Single substitutions in a minibinder against a Vagococcus 2'-5' RNA ligase family protein

Target sequence: MIILKRSLLWLPEFVEDEKVQQLRLHYDPLGSKIGPHLTFVFPFESPLTNEAIIGHMAHVLETVQPFEVVFSGVTGDWPSGYLYLNVKKGNDQLIALHDQLYQGLLSPYLWRECHYLPHITLGKTDDYEVFQEVLAKTQQWQPSYTINLQSIVLETIAEDQSSVIEYVHYLGDPC

Starting minibinder, 76 residues: MTLAERARERFEALEQTDDEEESREILDELVEIANELDDKPFADMAEFAELEEGWARVLKENADYLGGPGSRRERR

Folding the sequences together gives this model.
């Protein structure tokens, strides 16, 4: 039996001067392992085949259309040390997708004791002084990005935490 | 035999066995059934919900063999 670690996520395409990724490369331990991303299904270990998970994605997402998302606002969480770029427009729709993707085949992997808040991780630190410094800098930045959600990705997470893209599900008809 | 009937039989067999090797064989069969869930139409939602609930219980009880949800500290 082969157990693999997977997640379902969105890899938004930021245009030009990718300041989000510049910050992540400096302050996020995962910055060099995966680009900016928003997670729908968090890492889970499973004997499920890629084919089964892809079928689940196709079923859940069959009627889902692309939609606009606005990323805006930075928050931090201490003592966890995470810094997040939040969602304004599209937040409720992203939550609905998270809930839908965690139904059926993947429902056993939901961590039910946590609330889901759509976001992009900008950084993670255990040093409170670094946390305060980065939080202040990112709040002065006042980021706002409008990006359409067009696809959701199945990844396998390698032992070195690098991302292996297994499948890209494109939402709706582009035309 | 429907996917649901196969799964019920395996859930019952798992509950009735004390043998570790037999338990692992039954768990392997349940993984095969779980991997077929999206390949087959279901007659009704109650049948599908029963499979989902049974699979969730099996995962919870056998996480050392089957894996499970990741840690919150392993957020992606």
């Amino acid at each position: 039996m082969i157990i693999l670690k997977r997640s379902l996520l969105w890899l938004p395409e930021f245009v030009e001067d990718e300041k989000v990724q510049q910050l992540r490369l400096h302050y996020d331990p995962l910055g060099s392992k995966i680009g900016p991303h928003l997670t729908f299904v968090f890492p889970f270990e499973s004997p499920l085949t890629n084919e089964a998970i892809i079928g689940h994605m196709a079923h859940v997402l069959e009627t889902v259309q692309p939609f606009e998302v606005v990323f805006s606002g930075v928050t931090g969480d201490w003592p966890s040390g995470y810094l997040y770029l939040n969602v304004k427009k599209g937040n409720d729709q992203l939550i609905a997708l998270h809930d839908q993707l965690y139904q059926g085949l993947l429902s056993p992997y939901l961590w039910r004791e946590c609330h889901y808040l759509p976001h992009i991780t900008l950084g993670k630190t255990d040093d409170y002084e670094v946390f305060q410094e980065v939080l202040a800098k990112t709040q002065q930045w006042q980021p706002s990005y409008t990006i359409n959600l067009q696809s959701i990705v199945l990844e396998t997470i390698a032992e070195d935490q690098s991302s292996v893209i297994e499948y890209v599900h494109y939402l709706g008809d582009p035309c | 035999m429907t996917l649901a009937e196969r799964a019920r039989e395996r859930f019952e067999a798992l509950e009735q066995t004390d043998d570790e090797e037999e338990s692992r064989e039954i768990l392997d069969e349940l993984v095969e059934i779980a991997n077929e869930l999206d390949d087959k139409p279901f007659a009704d939602m109650a049948e599908f919900a029963e499979l989902e609930e049974g699979w969730a219980r099996v995962l919870k009880e056998n996480a050392d063999y089957l894996g499970g949800p990741g840690s919150r500290r392993e957020r992606r």

In the starting complex, binder helix 2 lay against target M1, the P47–T49 loop and the helix bearing A52 and H56. Binder helix 3 met target M1, G104 and S107–Y109, and the binder's C-terminal tail formed backbone hydrogen bonds with target P43 and E45. All structures and binding effects here were computed and would need confirmation by experiment. Each mutant was compared with the template, meaning the best design up to that point.

1. D38E lengthened an acidic side chain in binder helix 2 that touched target H56 and hydrogen-bonded to its backbone. The mutant was predicted to bind about as strongly as the template, which was retained. E38 contacted target G55 and H56 without the hydrogen bond, suggesting that this bond mattered little or was offset by the new contact.

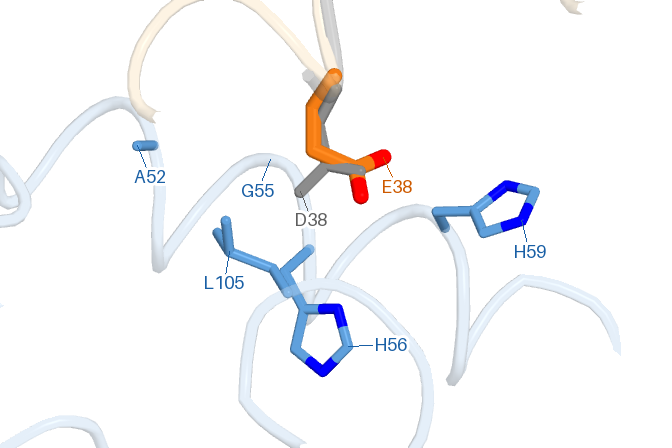
D38E, with the old side chain in gray, the new one in orange and target A52, G55, H56, H59 and L105 in blue. Here and below, any dashes link polar atoms that lie close in one sampled model; the text goes by what most predictions agree on, which may be fewer bonds.

2. V31Y put a large aromatic residue in helix 2, where valine had rested against target M1 and P47. Predicted affinity was far lower than the template's. The mutant could not be placed reliably on the target, possibly because tyrosine was too large for the space beside P47.

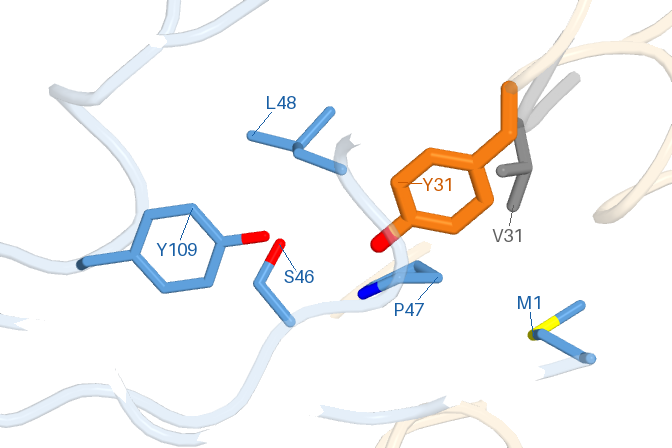
V31Y superimposed on the template's pose, with target M1, S46, P47, L48 and Y109.

3. N35T replaced a helix 2 asparagine that touched target L48, T49 and A52 and hydrogen-bonded to the T49 backbone. The substitution pushed computed binding sharply downward. No dependable binding mode emerged. Threonine is also polar, but its shorter, branched side chain probably could not reach the target backbone as the amide had.

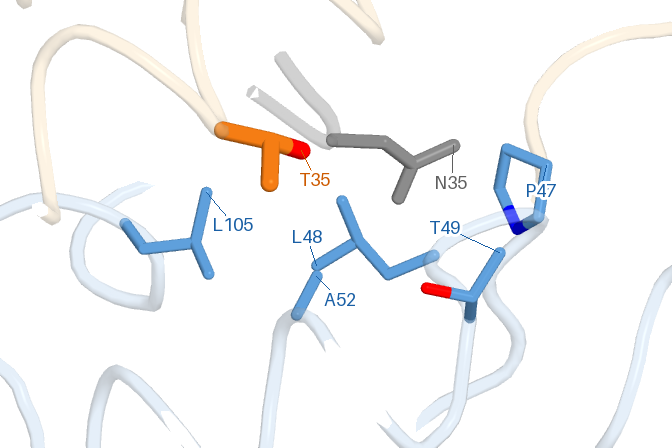
N35T beside target P47, L48, T49, A52 and L105.

4. F48R exchanged a helix 3 aromatic ring, which lay against target G104, for a flexible, positively charged side chain. Modelled affinity climbed steeply, and the mutant became the template. R48 only grazed target G104 and L105, and binder D38 lost its packing against target H56, so the contacts did not explain the gain. Arginine may have been better suited to a partly solvated position.

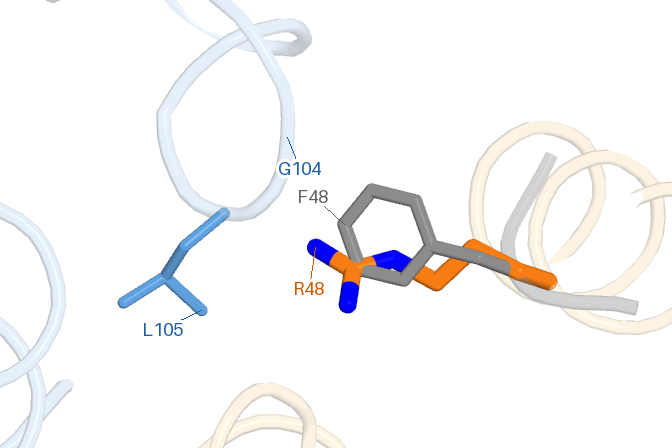
F48R beside target G104 and L105.

5. R48Y restored an aromatic ring where arginine had lightly brushed target G104 and L105. The mutant was predicted to bind far more weakly than the template. Y48 contacted G104 and hydrogen-bonded to the L105 backbone, while binder R73 gained a backbone hydrogen bond to target Y82 and binder N35 lost contact with target A52. Both aromatic residues thus ranked well below arginine despite closer contact, suggesting that charge or flexibility mattered more here.

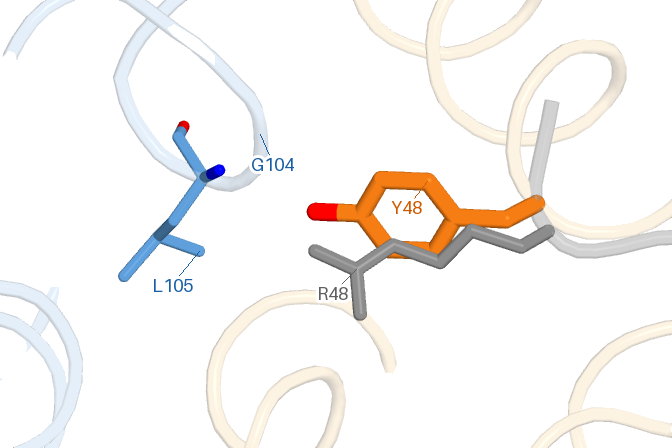
R48Y beside target G104 and L105.

6. N35Y enlarged the binder residue that sat against target L48, T49 and A52 and bonded to the T49 backbone. Computed affinity was far lower than the template's. No reliable complex was obtained; the ring probably could neither fit against the loop nor reproduce the amide's hydrogen bond.

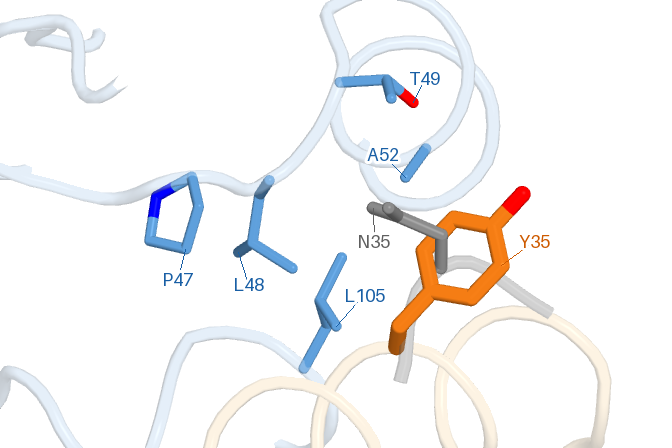
N35Y beside target P47, L48, T49, A52 and L105.

7. D38F replaced an aspartate that, in this template, made only marginal contact with target H56, H59 and L105. The substitution moved predicted binding upward and was carried forward with F48R. F38 settled against target L105. Binder N35 gained a hydrogen bond to the target P47 backbone, and binder D39 and R48 reached target E51 and H59, respectively. Contacts from binder N35 to target A52 and binder L37 to target L105 were lost. A nonpolar ring plausibly suited the leucine better than a carboxylate, although the neighbouring adjustments may also have contributed.

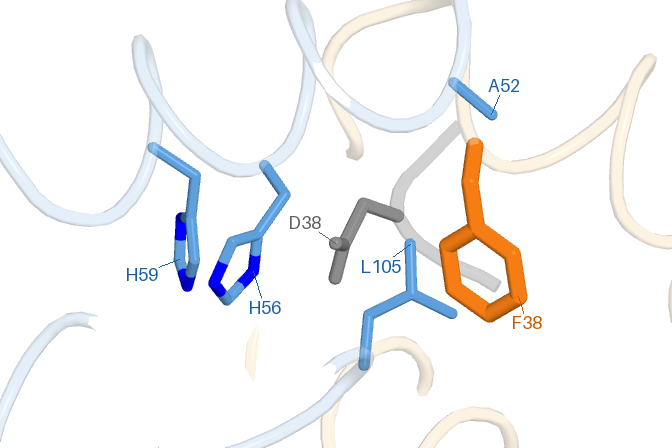
D38F among target A52, H56, H59 and L105.

8. A56D introduced a charge in helix 3, where alanine's methyl group met target P108. Modelled affinity fell steeply. D56 kept the P108 contact and hydrogen-bonded to target S107, while binder L66 lost contact with target P47. The new bond probably did not repay the cost of stripping water from a carboxylate beside the proline ring.

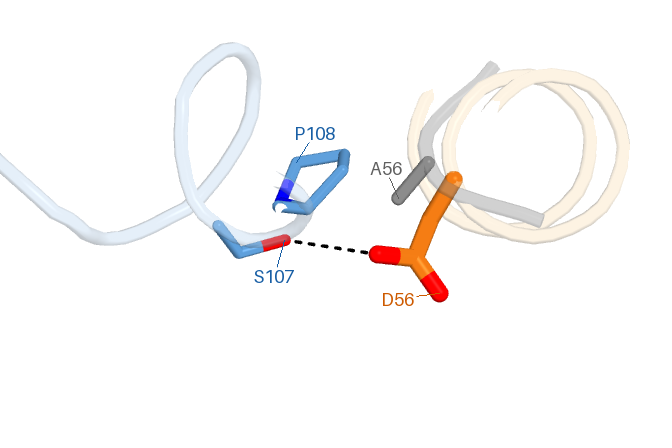
A56D beside target S107 and P108.

9. E52K reversed the charge of a helix 3 residue that lay against target G104. The mutant was expected to bind far more weakly than the template. K52 merely skimmed target Q103 and S107. Binder N35 lost its hydrogen bond to target P47, and binder D39 and L66 parted from target E51 and P47, respectively. These scattered losses suggested that the binder had shifted as a whole.

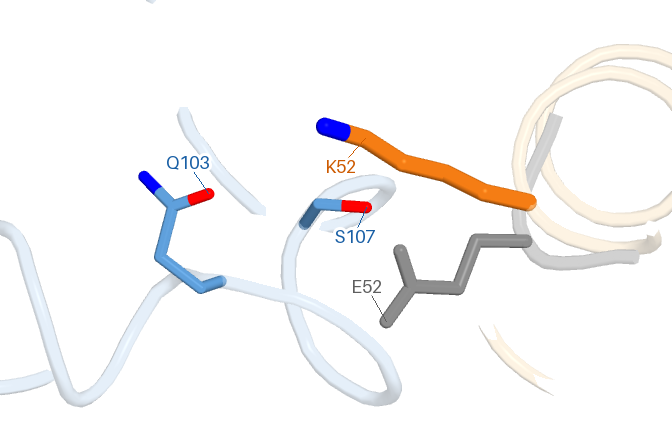
E52K, with the template superimposed on the mutant's pose, near target Q103 and S107.

10. F38I exchanged the ring resting on target L105 for a β-branched aliphatic side chain. Predicted affinity was far below the template's. I38 contacted target A52 and G55 instead. Binder N35 regained target A52, but the interactions with target P47, E51 and H59 that had accompanied F38 disappeared. Hydrophobicity alone was apparently insufficient.

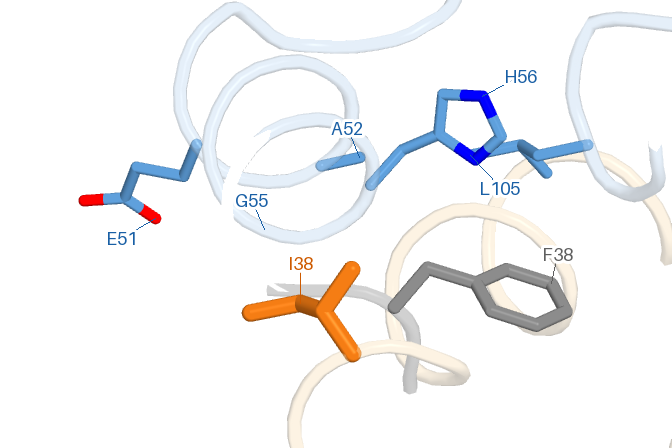
F38I among target E51, A52, G55, H56 and L105.

11. F38L put leucine in place of the same ring against target L105. The substitution drove computed binding sharply downward. L38 still touched L105, along with target G55 and H56, but binder N35 lost its bond to target P47, and binder V31 and D39 lost target M1 and E51, respectively. Together with the isoleucine result, this suggested that the flat ring seated helix 2 in a way that neither aliphatic residue could.

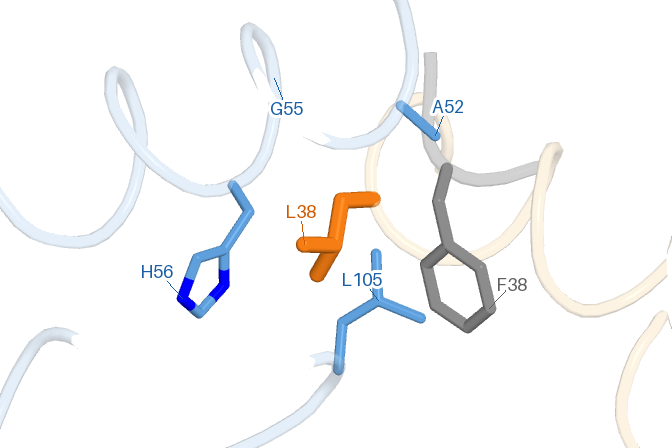
F38L among target A52, G55, H56 and L105.

12. A56F added nonpolar bulk at the binder alanine facing target P108. Predicted affinity declined. F56 reached both L105 and P108 of the target, but binder R48, L59 and L66 lost their respective contacts with target H59, Y109 and P47. The ring may have propped helix 3 away from a surface that alanine allowed it to approach closely.

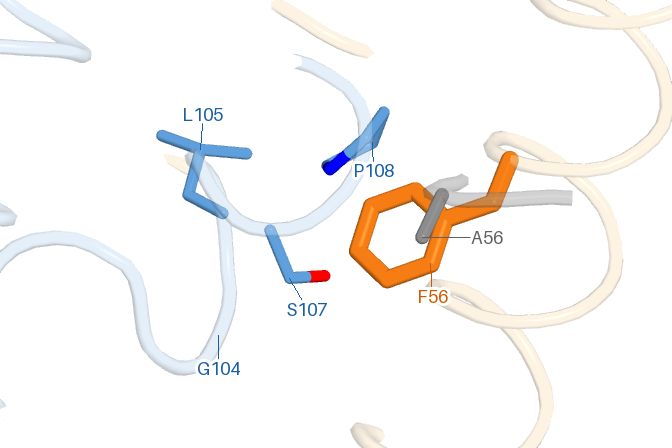
A56F beside target G104, L105, S107 and P108.

13. N35Y was evaluated in the template carrying F38, where the asparagine touched target L48 and T49 and hydrogen-bonded to the P47 and T49 backbones. The mutant was predicted to bind far more weakly. As before, its placement was uncertain, consistent with a need for a compact amide against this loop.

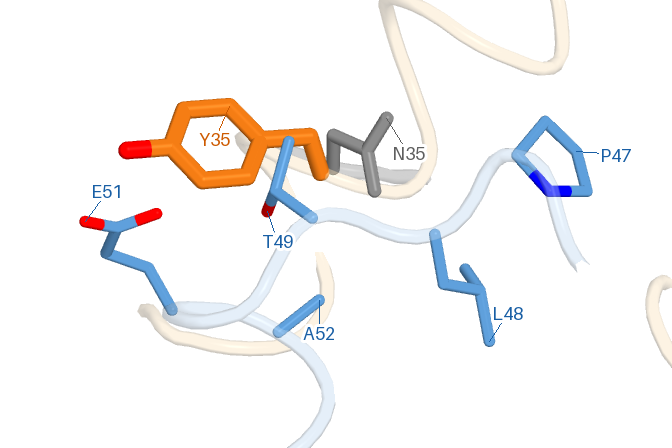
N35Y superimposed on the template's pose, with target P47, L48, T49, E51 and A52.

14. L66A shortened a helix 3 leucine that contacted target M1 and P47. Computed affinity was much lower than the template's. A66 made only glancing contact with target E45, S46, P47 and Y109, and probably left a nonpolar space unfilled.

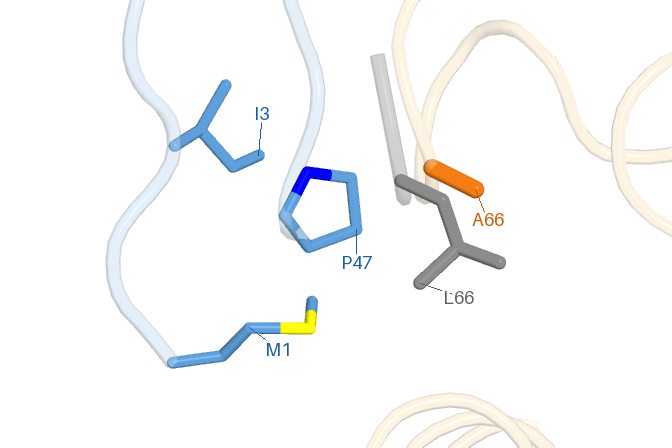
L66A beside target M1, I3 and P47.

15. D39A removed a helix 2 carboxylate from a residue lying against target E51. Modelled affinity climbed, and the substitution was kept. A39 preserved the E51 contact, and binder K60 gained one with target P108. Relief of repulsion between the two acidic residues was a likely cause, perhaps aided by alanine's preference for helices.

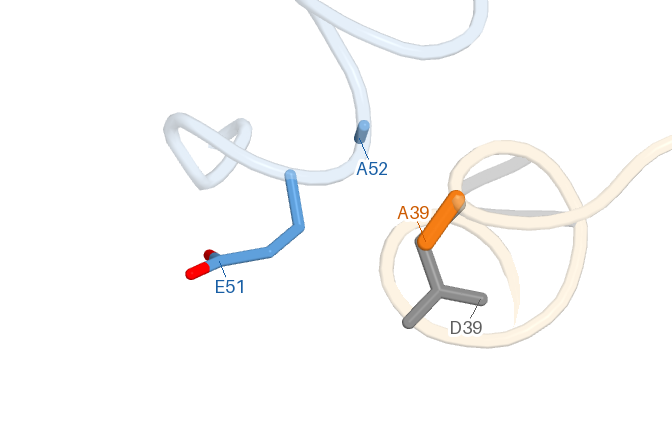
D39A beside target E51 and A52.

The best design of the series combined D38F, D39A and F48R. It was predicted to bind far more strongly than the starting minibinder, and its interface was modelled with confidence.

Final sequence: MTLAERARERFEALEQTDDEEESREILDELVEIANELFAKPFADMAERAELEEGWARVLKENADYLGGPGSRRERR

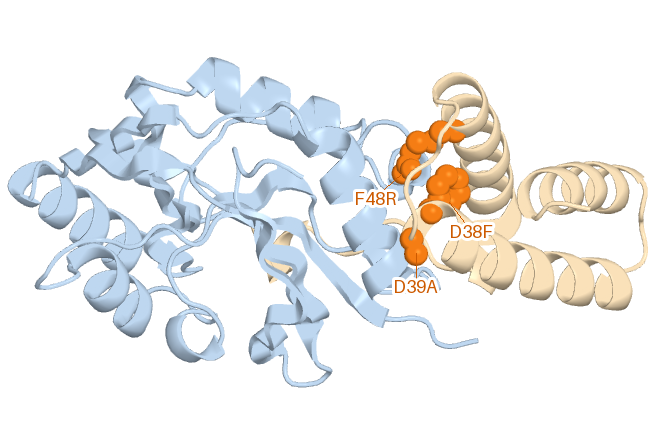
The whole final complex, with the target in pale blue, the binder in pale orange and the side chains from D38F, D39A and F48R as orange spheres.

Overall, the predictions favored a close fit around the target's P47–T49 loop: a compact nonpolar residue at binder position 31, asparagine at 35 to bond with the target backbone, and leucine at 66 against target M1 and P47. They also favored phenylalanine at 38 against target L105, a small neutral residue at 39 opposite target E51, arginine at 48 near target H59, glutamate at 52 beside target G104, and alanine at 56 against target P108. Binder W55, L59, K60, Y65, G68 and P69, along with a salt bridge from binder E74 to target K5, completed the modelled interface but were not varied.

The predictions disfavored added bulk at 31, 35 or 56, threonine at 35, branched aliphatic residues in place of F38, aspartate at 39 or 56, aromatic rings at 48, lysine at 52 and truncation at 66. A new local contact or hydrogen bond was not in itself a sign of stronger predicted binding, particularly when contacts elsewhere were lost.